The target was tRNA threonylcarbamoyladenosine biosynthesis protein TsaE, from the Parcubacteria group.

Target sequence: MKTTSKSLLETERFVSRVLNQIKPSRGNSAAILALSGNLGSGKTAFTKILAKKLKITETVNSPTFVIMKKYLTHDSVFKTLIHIDAYRLDSPQELEKLGWLELLSNPKNLIVVEWAEKIVEILPDTALWICFEFVNENTRKLELRIKN

Starting binder sequence: SEEEERLAELRENVGDNRDLYGESIVELRDARAELAAAEAAGGRVSPEELADARETVREEEEFLVEDYAWWQKVKAMYEAQKARVERLRRQ

Predicted complex (target, then binder):
């Protein structure tokens, strides 16, 4: 799934497609969206739109300094959004100290990882990668990479 | 029960996917109208504007096919789960 997004509305449609694919397919462990792309490529904007779709009432910002923040949702499938920003991590093991394995075990968790390339070694094979490319001021390319 | 909870989730997912497909129908119609207008404008639109309009139509055509196929797949998941719940209720 690829889109060239020229507006927040087009990004919103992409988020809806992602959710509409992962909700019916949920398994016995957390769903993980692994976000990659440079600064200004749209990862945080994607996450804010996703939070709105999950009916989160809190303001959602990148948790760059605290690494991880949890949000209760009003969604029928995913009850908790776990927002992680791996940018400042020195190693993936820092995330394990924050309870990473426990978070993975809960199928009602949706985990969104910004800068996910920094923690590839602890991401399960089931993680769905979304690649963001900055094109210009009004344009981003978004691609969901689905294994097989 | 867990199985009844899953059935309710799938029922909602069917509706969500039907609505997304409906949006894709409208977006493709609008993209085709914009392309037609750009083609009729001749030299009054830049080559970049025309190429962008064509690409938009191609993307919306792909989305329409994908959204319909996924909606049908989720409907099948729902019907299978519905039958499973009905069997369990008779036990």
């Amino acid at each position: 799934m690829k889109t060239t997004s020229k507006s927040l509305l087009e990004t919103e449609r992409f988020v809806s497609r992602v959710l509409n694919q992962i909700k019916p397919s949920r398994g016995n462990s957390a769903a993980i969206l692994a976000l990659s792309g440079n600064l200004g490529s749209g990862k945080t904007a994607f996450t804010k739109i996703l939070a709105k779709k999950l009916k989160i009432t809190e303001t959602v910002n990148s948790p760059t300094f605290v690494i991880m923040k949890k949000y209760l949702t009003h969604d029928s499938v995913f009850k908790t959004l776990i927002h992680i920003d791996a940018y400042r991590l020195d190693s993936p093991q820092e995330l394990e100290k924050l309870g990473w394995l426990e978070l993975l075990s809960n199928p009602k968790n949706l985990i969104v990882v910004e800068w996910a390339e920094k923690i590839v070694e602890i991401l399960p094979d089931t993680a769905l990668w979304i690649c963001f490319e900055f094109v210009n001021e009004n344009t981003r390319k978004l691609e969901l990479r689905i294994k097989n | 029960s867990e199985e009844e909870e899953r059935l309710a989730e799938l029922r909602e997912n069917v509706g969500d996917n039907r609505d997304l497909y409906g949006e894709s129908i409208v977006e493709l119609r609008d993209a085709r109208a914009e392309l037609a207008a750009a083609e009729a404008a001749g030299g009054r639109v830049s080559p970049e504007e025309l190429a962008d309009a064509r690409e938009t139509v191609r993307e919306e055509e792909e989305f329409l096919v994908e959204d319909y196929a996924w909606w049908q797949k989720v409907k099948a998941m729902y019907e299978a789960q519905k039958a499973r719940v009905e069997r369990l209720r008779r036990q």

All structures and mutation effects were inferred from a computational model, not measured.

## Candidate 1: E27D

E27D, in binder helix 1, sharply decreased predicted affinity relative to the starting design. Glu27 had rested against target Arg13, whereas the mutant could not be placed reliably on the target. Aspartate keeps the charge but is one methylene shorter, so reach may have mattered.

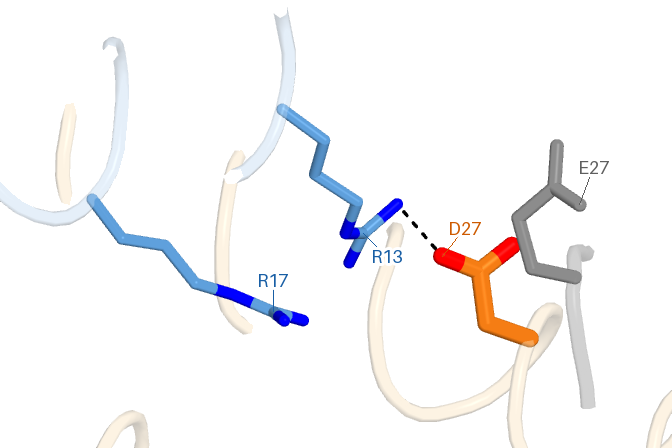
E27D near target Arg13 and Arg17, with the old side chain in gray, the new one in orange and target residues in blue. Throughout, dashed lines are the polar contacts of just the one model drawn; the text counts only contacts that most of the models share.

## Candidate 2: E9Y

With E9Y in helix 1, the binder was far less likely to bind, by the model. Glu9 had formed a salt bridge with target Arg26 and touched target Val77. No dependable complex emerged with tyrosine, perhaps because a bulky, neutral ring could not replace that charge pair.

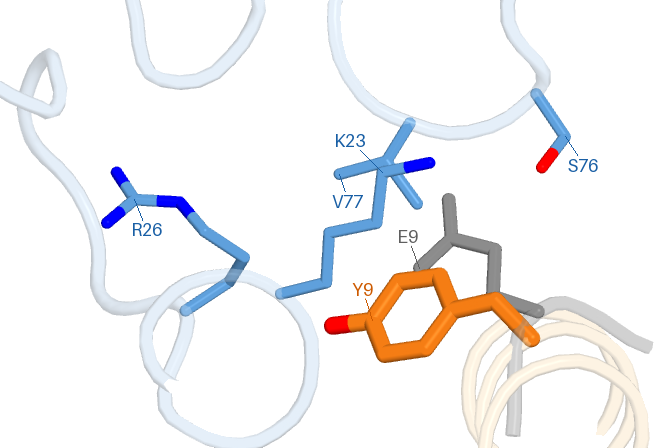
E9Y with target Lys23, Arg26, Ser76 and Val77.

## Candidate 3: V74K

V74K, in helix 2, was expected to hurt binding. Val74 had made a nonpolar contact with target Pro24, and the mutant's placement was uncertain. A long, charged side chain was probably a poor partner for the proline ring.

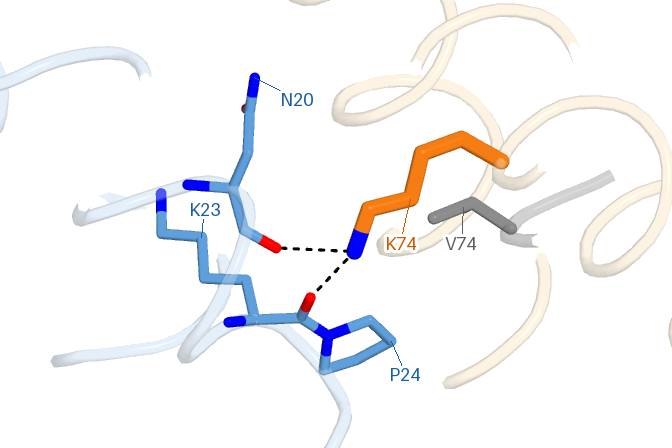
V74K beside target Asn20, Lys23 and Pro24.

## Candidate 4: L10I

Predicted affinity fell steeply with L10I in helix 1. Leu10 had also lain against target Pro24, but the model found no convincing arrangement with isoleucine. Both residues are hydrophobic and equal in size, which suggested sensitivity to shape, as isoleucine branches closer to the backbone.

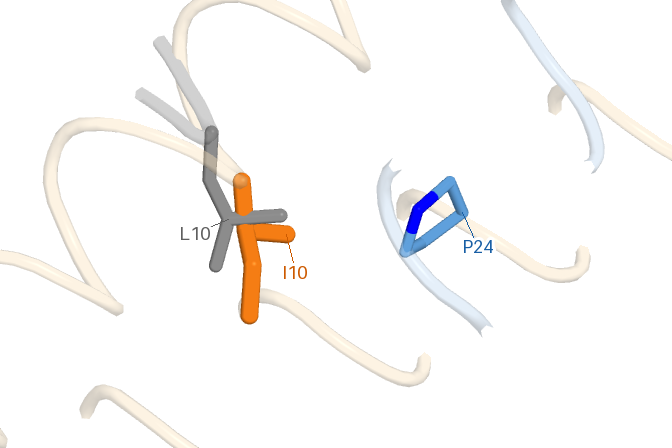
L10I and target Pro24.

## Candidate 5: N13A

N13A, in helix 1, greatly increased predicted affinity, and this candidate replaced the starting design as the running best. Alanine kept asparagine's contact with target Pro24. Elsewhere, binder Arg6 gained a hydrogen bond to the backbone of target Arg26, and binder Leu20 reached target Asn20. A small, nonpolar, helix-favoring residue may have let the helix settle better against the proline.

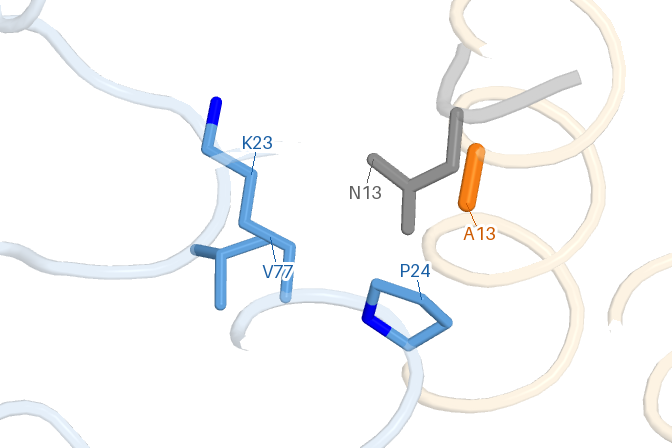
N13A with target Lys23, Pro24 and Val77.

## Candidate 6: F63W

Adding F63W in helix 2 was expected to help, and the mutation was carried forward with N13A. Phe63 had lain against target Lys2, Thr3 and Arg17. Tryptophan contacted target Met1, Phe14 and Arg17, and formed hydrogen bonds with target Thr3 and the Lys2 backbone. Binder Glu59 also gained contact with target Thr3. The larger ring, with its hydrogen-bond donor, appeared to suit this site between a target strand and helix.

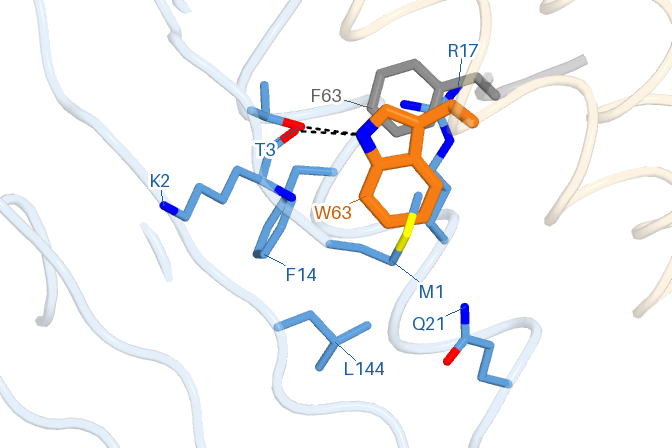
F63W among target Met1, Lys2, Thr3, Phe14 and Arg17.

## Candidate 7: D16N and L20M

Together, D16N and L20M in helix 1 made the design more likely to bind, by the model, and both joined the running best. Binder residue 16 only grazed target Asn20 before and after. Binder residue 20 kept its contact with target Arg17 and traded target Asn20 for Ser16, while binder Ser24 lost its hydrogen bond to that arginine. Methionine's flexibility or the removal of a charge could have contributed, but the pair did not separate these effects.

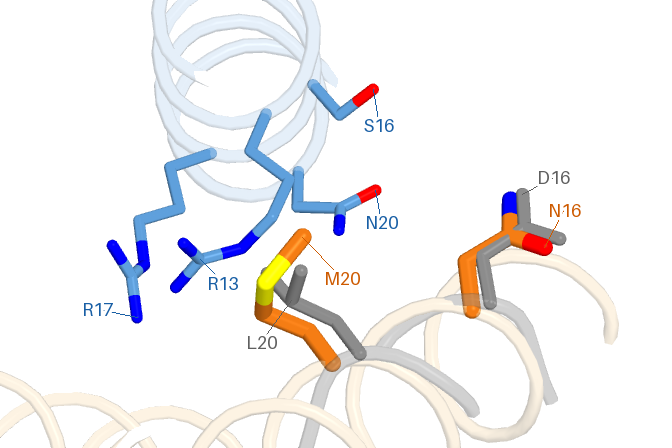
D16N and L20M with target Arg13, Ser16, Arg17 and Asn20.

## Candidate 8: L10W

L10W caused a large decrease in predicted affinity from the running best. Tryptophan still met target Pro24, but binder Arg6 lost its hydrogen bonds to the target backbone at Lys23 and Pro24, and binder Glu5 lost its salt bridge with target Lys108. The bulky ring may have displaced the start of helix 1. Together with L10I, this pointed to a close fit for leucine.

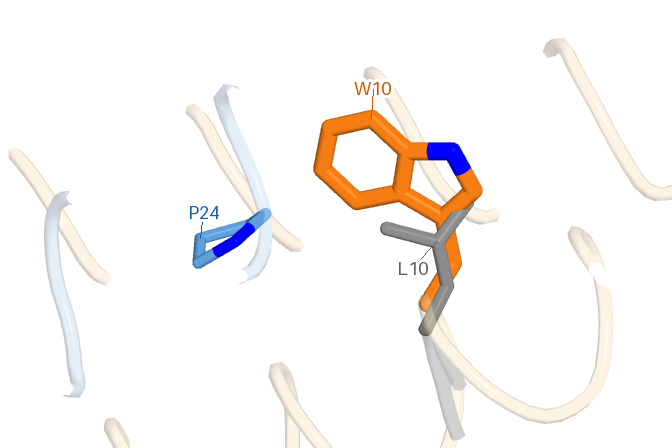
L10W beside target Pro24.

## Candidate 9: M20Q

Predicted affinity was essentially unchanged by M20Q, and the running best kept Met20. Glutamine preserved the contact with target Arg17, gave up target Ser16 and formed a hydrogen bond with target Asn20. A flexible polar side chain of similar length thus seemed an adequate substitute.

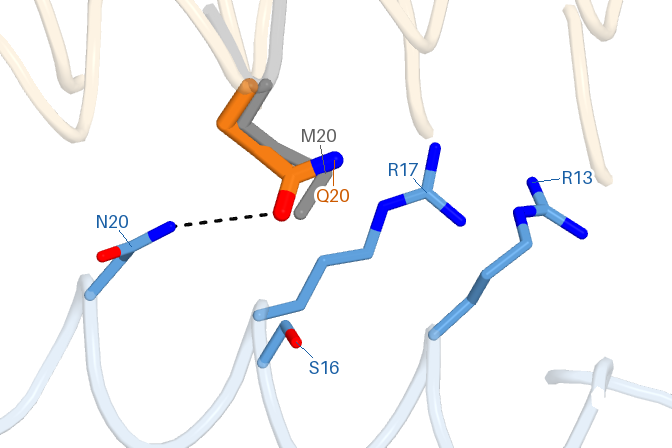
M20Q with target Arg13, Ser16, Arg17 and Asn20.

## Candidate 10: D67K

By the model, D67K in helix 2 left the design much less likely to bind. Asp67 had formed a salt bridge with target Arg17, and the mutant had no well-defined binding position. Reversing the charge probably turned attraction into repulsion.

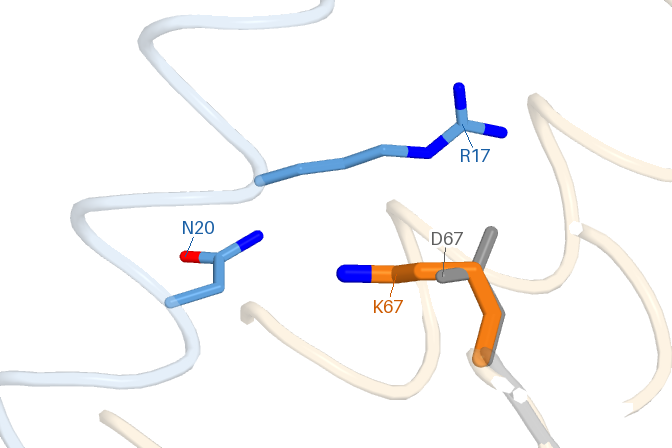
D67K laid onto the earlier design's pose, with target Arg17 and Asn20.

## Candidate 11: N16Y

N16Y was expected to hurt binding. Where asparagine had only brushed target Asn20, tyrosine lay against both target Asn20 and Lys23, but binder Glu12 lost its hydrogen bond to target Ser76. Accommodating the ring may have cost more nearby than the added contact returned.

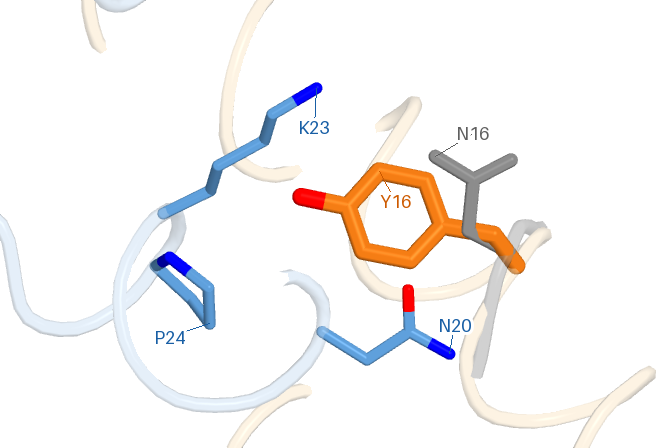
N16Y near target Asn20, Lys23 and Pro24.

## Candidate 12: E60Q

E60Q, in helix 2, decreased predicted affinity. Glu60 had formed a salt bridge with target Arg13, whereas glutamine made only marginal contact with target Arg17. Because the two side chains are nearly the same shape, the missing negative charge was the likely cause.

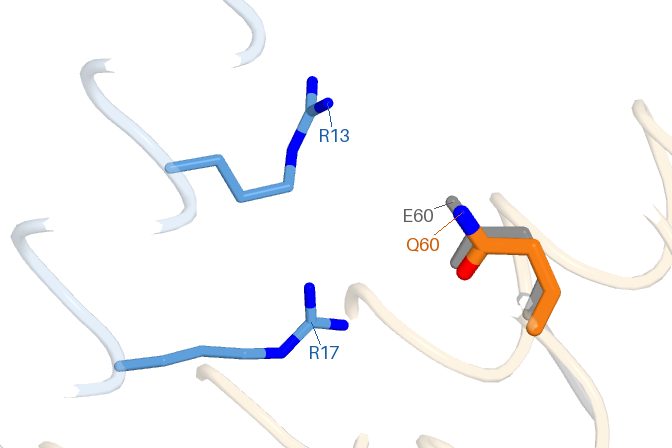
E60Q with target Arg13 and Arg17.

## Candidate 13: E60Y

At the same position, E60Y was expected to hurt severely. The salt bridge with target Arg13 again disappeared, and tyrosine scarcely reached target Glu10. Binder Trp63 lost contact with target Met1 and Phe14, and its hydrogen bond to target Thr3 became a simple contact. A new salt bridge between binder Glu66 and target Arg17 did not compensate. Disturbance of the tryptophan site may explain why tyrosine fared worse than glutamine.

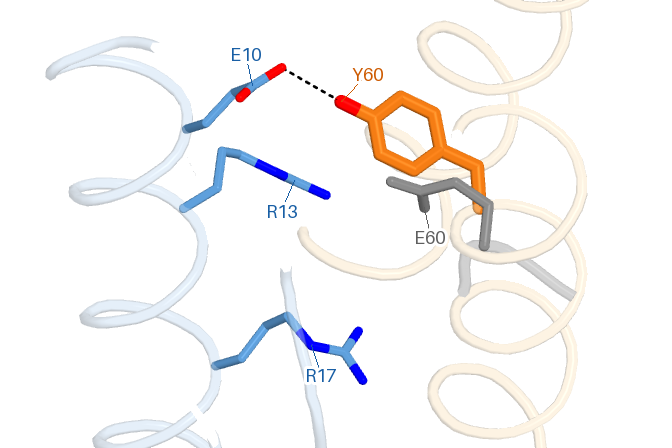
E60Y with target Glu10, Arg13 and Arg17.

## Candidate 14: N17E

Predicted affinity dropped sharply with N17E in helix 1. Binder Asn17 had sat against target Asn20 and hydrogen-bonded to its backbone; with glutamate, the model could not settle on a complex. Glutamate is longer, charged and lacks the amide donor, any of which could have disrupted that interaction.

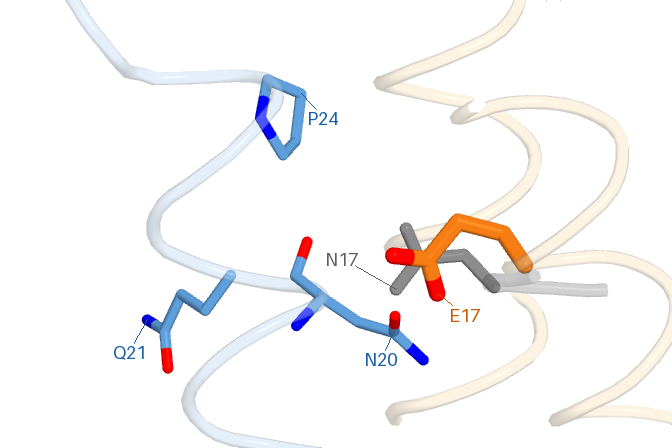
N17E beside target Asn20, Gln21 and Pro24.

## Candidate 15: E9R and E62D

The design carrying E9R in helix 1 and E62D in helix 2 was less likely to bind, by the model. Binder residue 9 lost its salt bridge with target Arg26 and only skimmed target Ser76 and Val77. The links from binder Glu5 to target Lys108 and from binder Arg6 to the target backbone also vanished. Binder residue 62 stayed in faint contact with target Met1, so the charge reversal was the more plausible cause, although it was not tested alone.

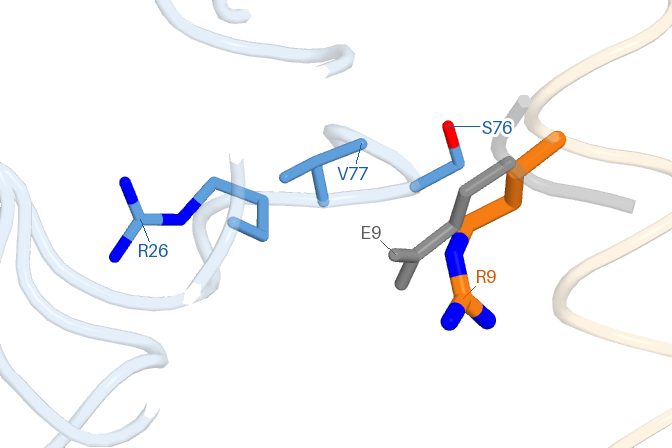
E9R with target Arg26, Ser76 and Val77.

## Candidate 16: K73I

K73I, in helix 2, was expected neither to help nor to hurt, and was not kept. Neither side chain engaged the target consistently. Binder Glu60 nevertheless lost its salt bridge with target Arg13, and binder Trp70 lost its hydrogen bond to the target Asn20 backbone and its contact with target Pro24. The contacts did not explain why these losses were tolerated.

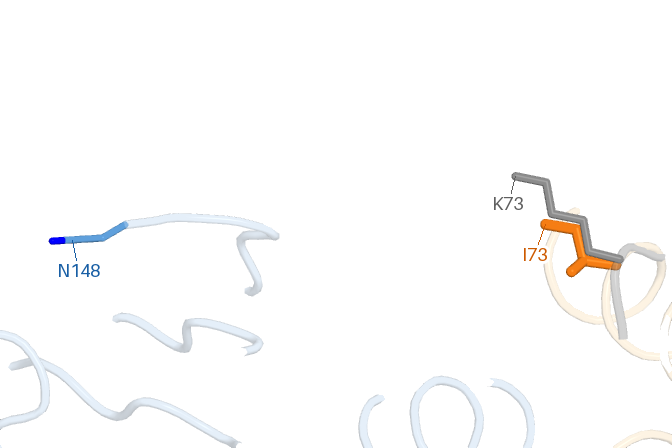
K73I and target Asn148.

## Candidate 17: R6E and E59A

Combining R6E in helix 1 with E59A in helix 2 greatly decreased predicted affinity. Arg6 had hydrogen-bonded to the target backbone at Lys23 and Pro24, while Glu59 had lain along target Lys2, Thr3 and Thr4, hydrogen-bonding to the last. Neither replacement held a lasting contact. Binder Trp63 also lost its links to target Thr3 and Phe14, although binder Glu23 and Ser24 gained contacts with target Arg13 and Arg17, respectively. Either mutation could have removed an important polar anchor.

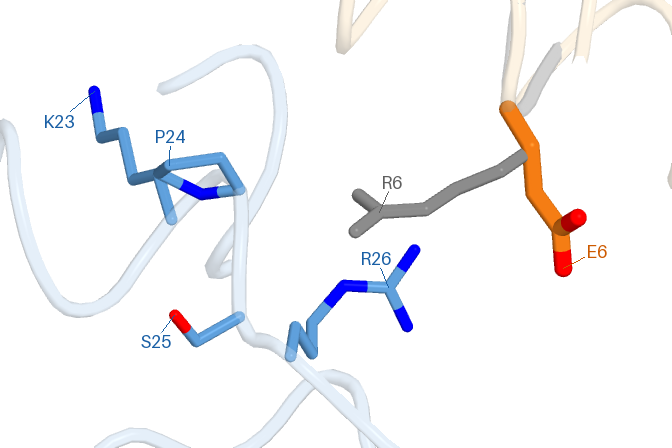
R6E near target Lys23, Pro24, Ser25 and Arg26.

## Candidate 18: M20H

M20H made binding less likely, by the model. Histidine touched and hydrogen-bonded to target Arg17 but gave up target Ser16, and binder Trp63 lost contact with target Phe14. Glutamine had shed the same serine contact without penalty, so the rigid ring was a likelier problem than polarity.

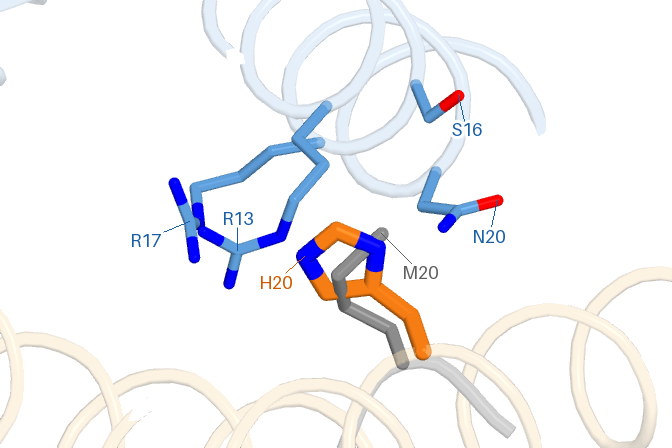
M20H with target Arg13, Ser16, Arg17 and Asn20.

## Candidate 19: E9M and N16H

E9M and N16H together were expected to hurt greatly. Methionine lay against target Lys23, Pro24 and Val77 but could not form the salt bridge with target Arg26. Histidine, like asparagine, hardly met target Asn20. Binder Arg6 lost its hold on target Lys23 and Pro24, while binder Glu23 gained contact with target Arg13. The result fitted a need for glutamate at binder position 9, though N16H may have contributed.

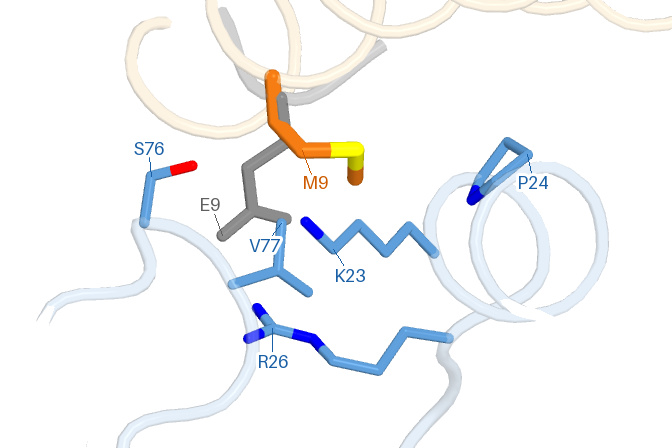
E9M among target Lys23, Pro24, Arg26, Ser76 and Val77.

## Final design and target preferences

The best design overall was candidate 7, which carried N13A, D16N, L20M and F63W. Its interface was modelled with confidence, and its predicted affinity was far above that of the starting design.

Final binder sequence: SEEEERLAELREAVGNNRDMYGESIVELRDARAELAAAEAAGGRVSPEELADARETVREEEEWLVEDYAWWQKVKAMYEAQKARVERLRRQ

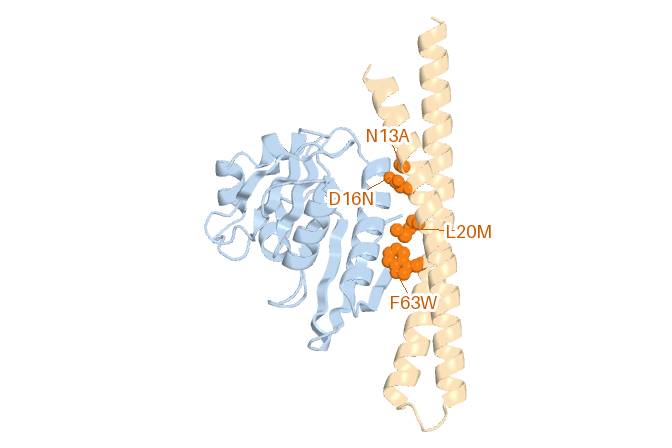
The whole final complex, with the target in pale blue, the binder in pale orange and side chains that differ from the start as orange spheres.

The predictions favored a closely fitted nonpolar surface around target Pro24, formed by binder Leu10, Ala13, Trp70, Val74 and Met77, with the small alanine giving the largest gain. They also favored tryptophan at binder position 63, spanning the target's first strand and the helix bearing Phe14 and Arg17. Binder position 20 accepted a flexible, unbranched methionine or glutamine.

Around these sites, the model preferred acidic binder residues facing target arginines: Glu9 with Arg26, Glu27 and Glu60 with Arg13, and Asp67 with Arg17. It also favored keeping binder Arg6, Asn17 and Glu59, which hydrogen-bonded to the target backbone, although Arg6 and Glu59 were only changed together.

By the same predictions, binder changes to avoid were neutralizing or reversing the arginine-facing acids, shortening Glu27, reshaping Leu10, adding charge at positions 17 or 74, and placing rings at positions 16 or 20.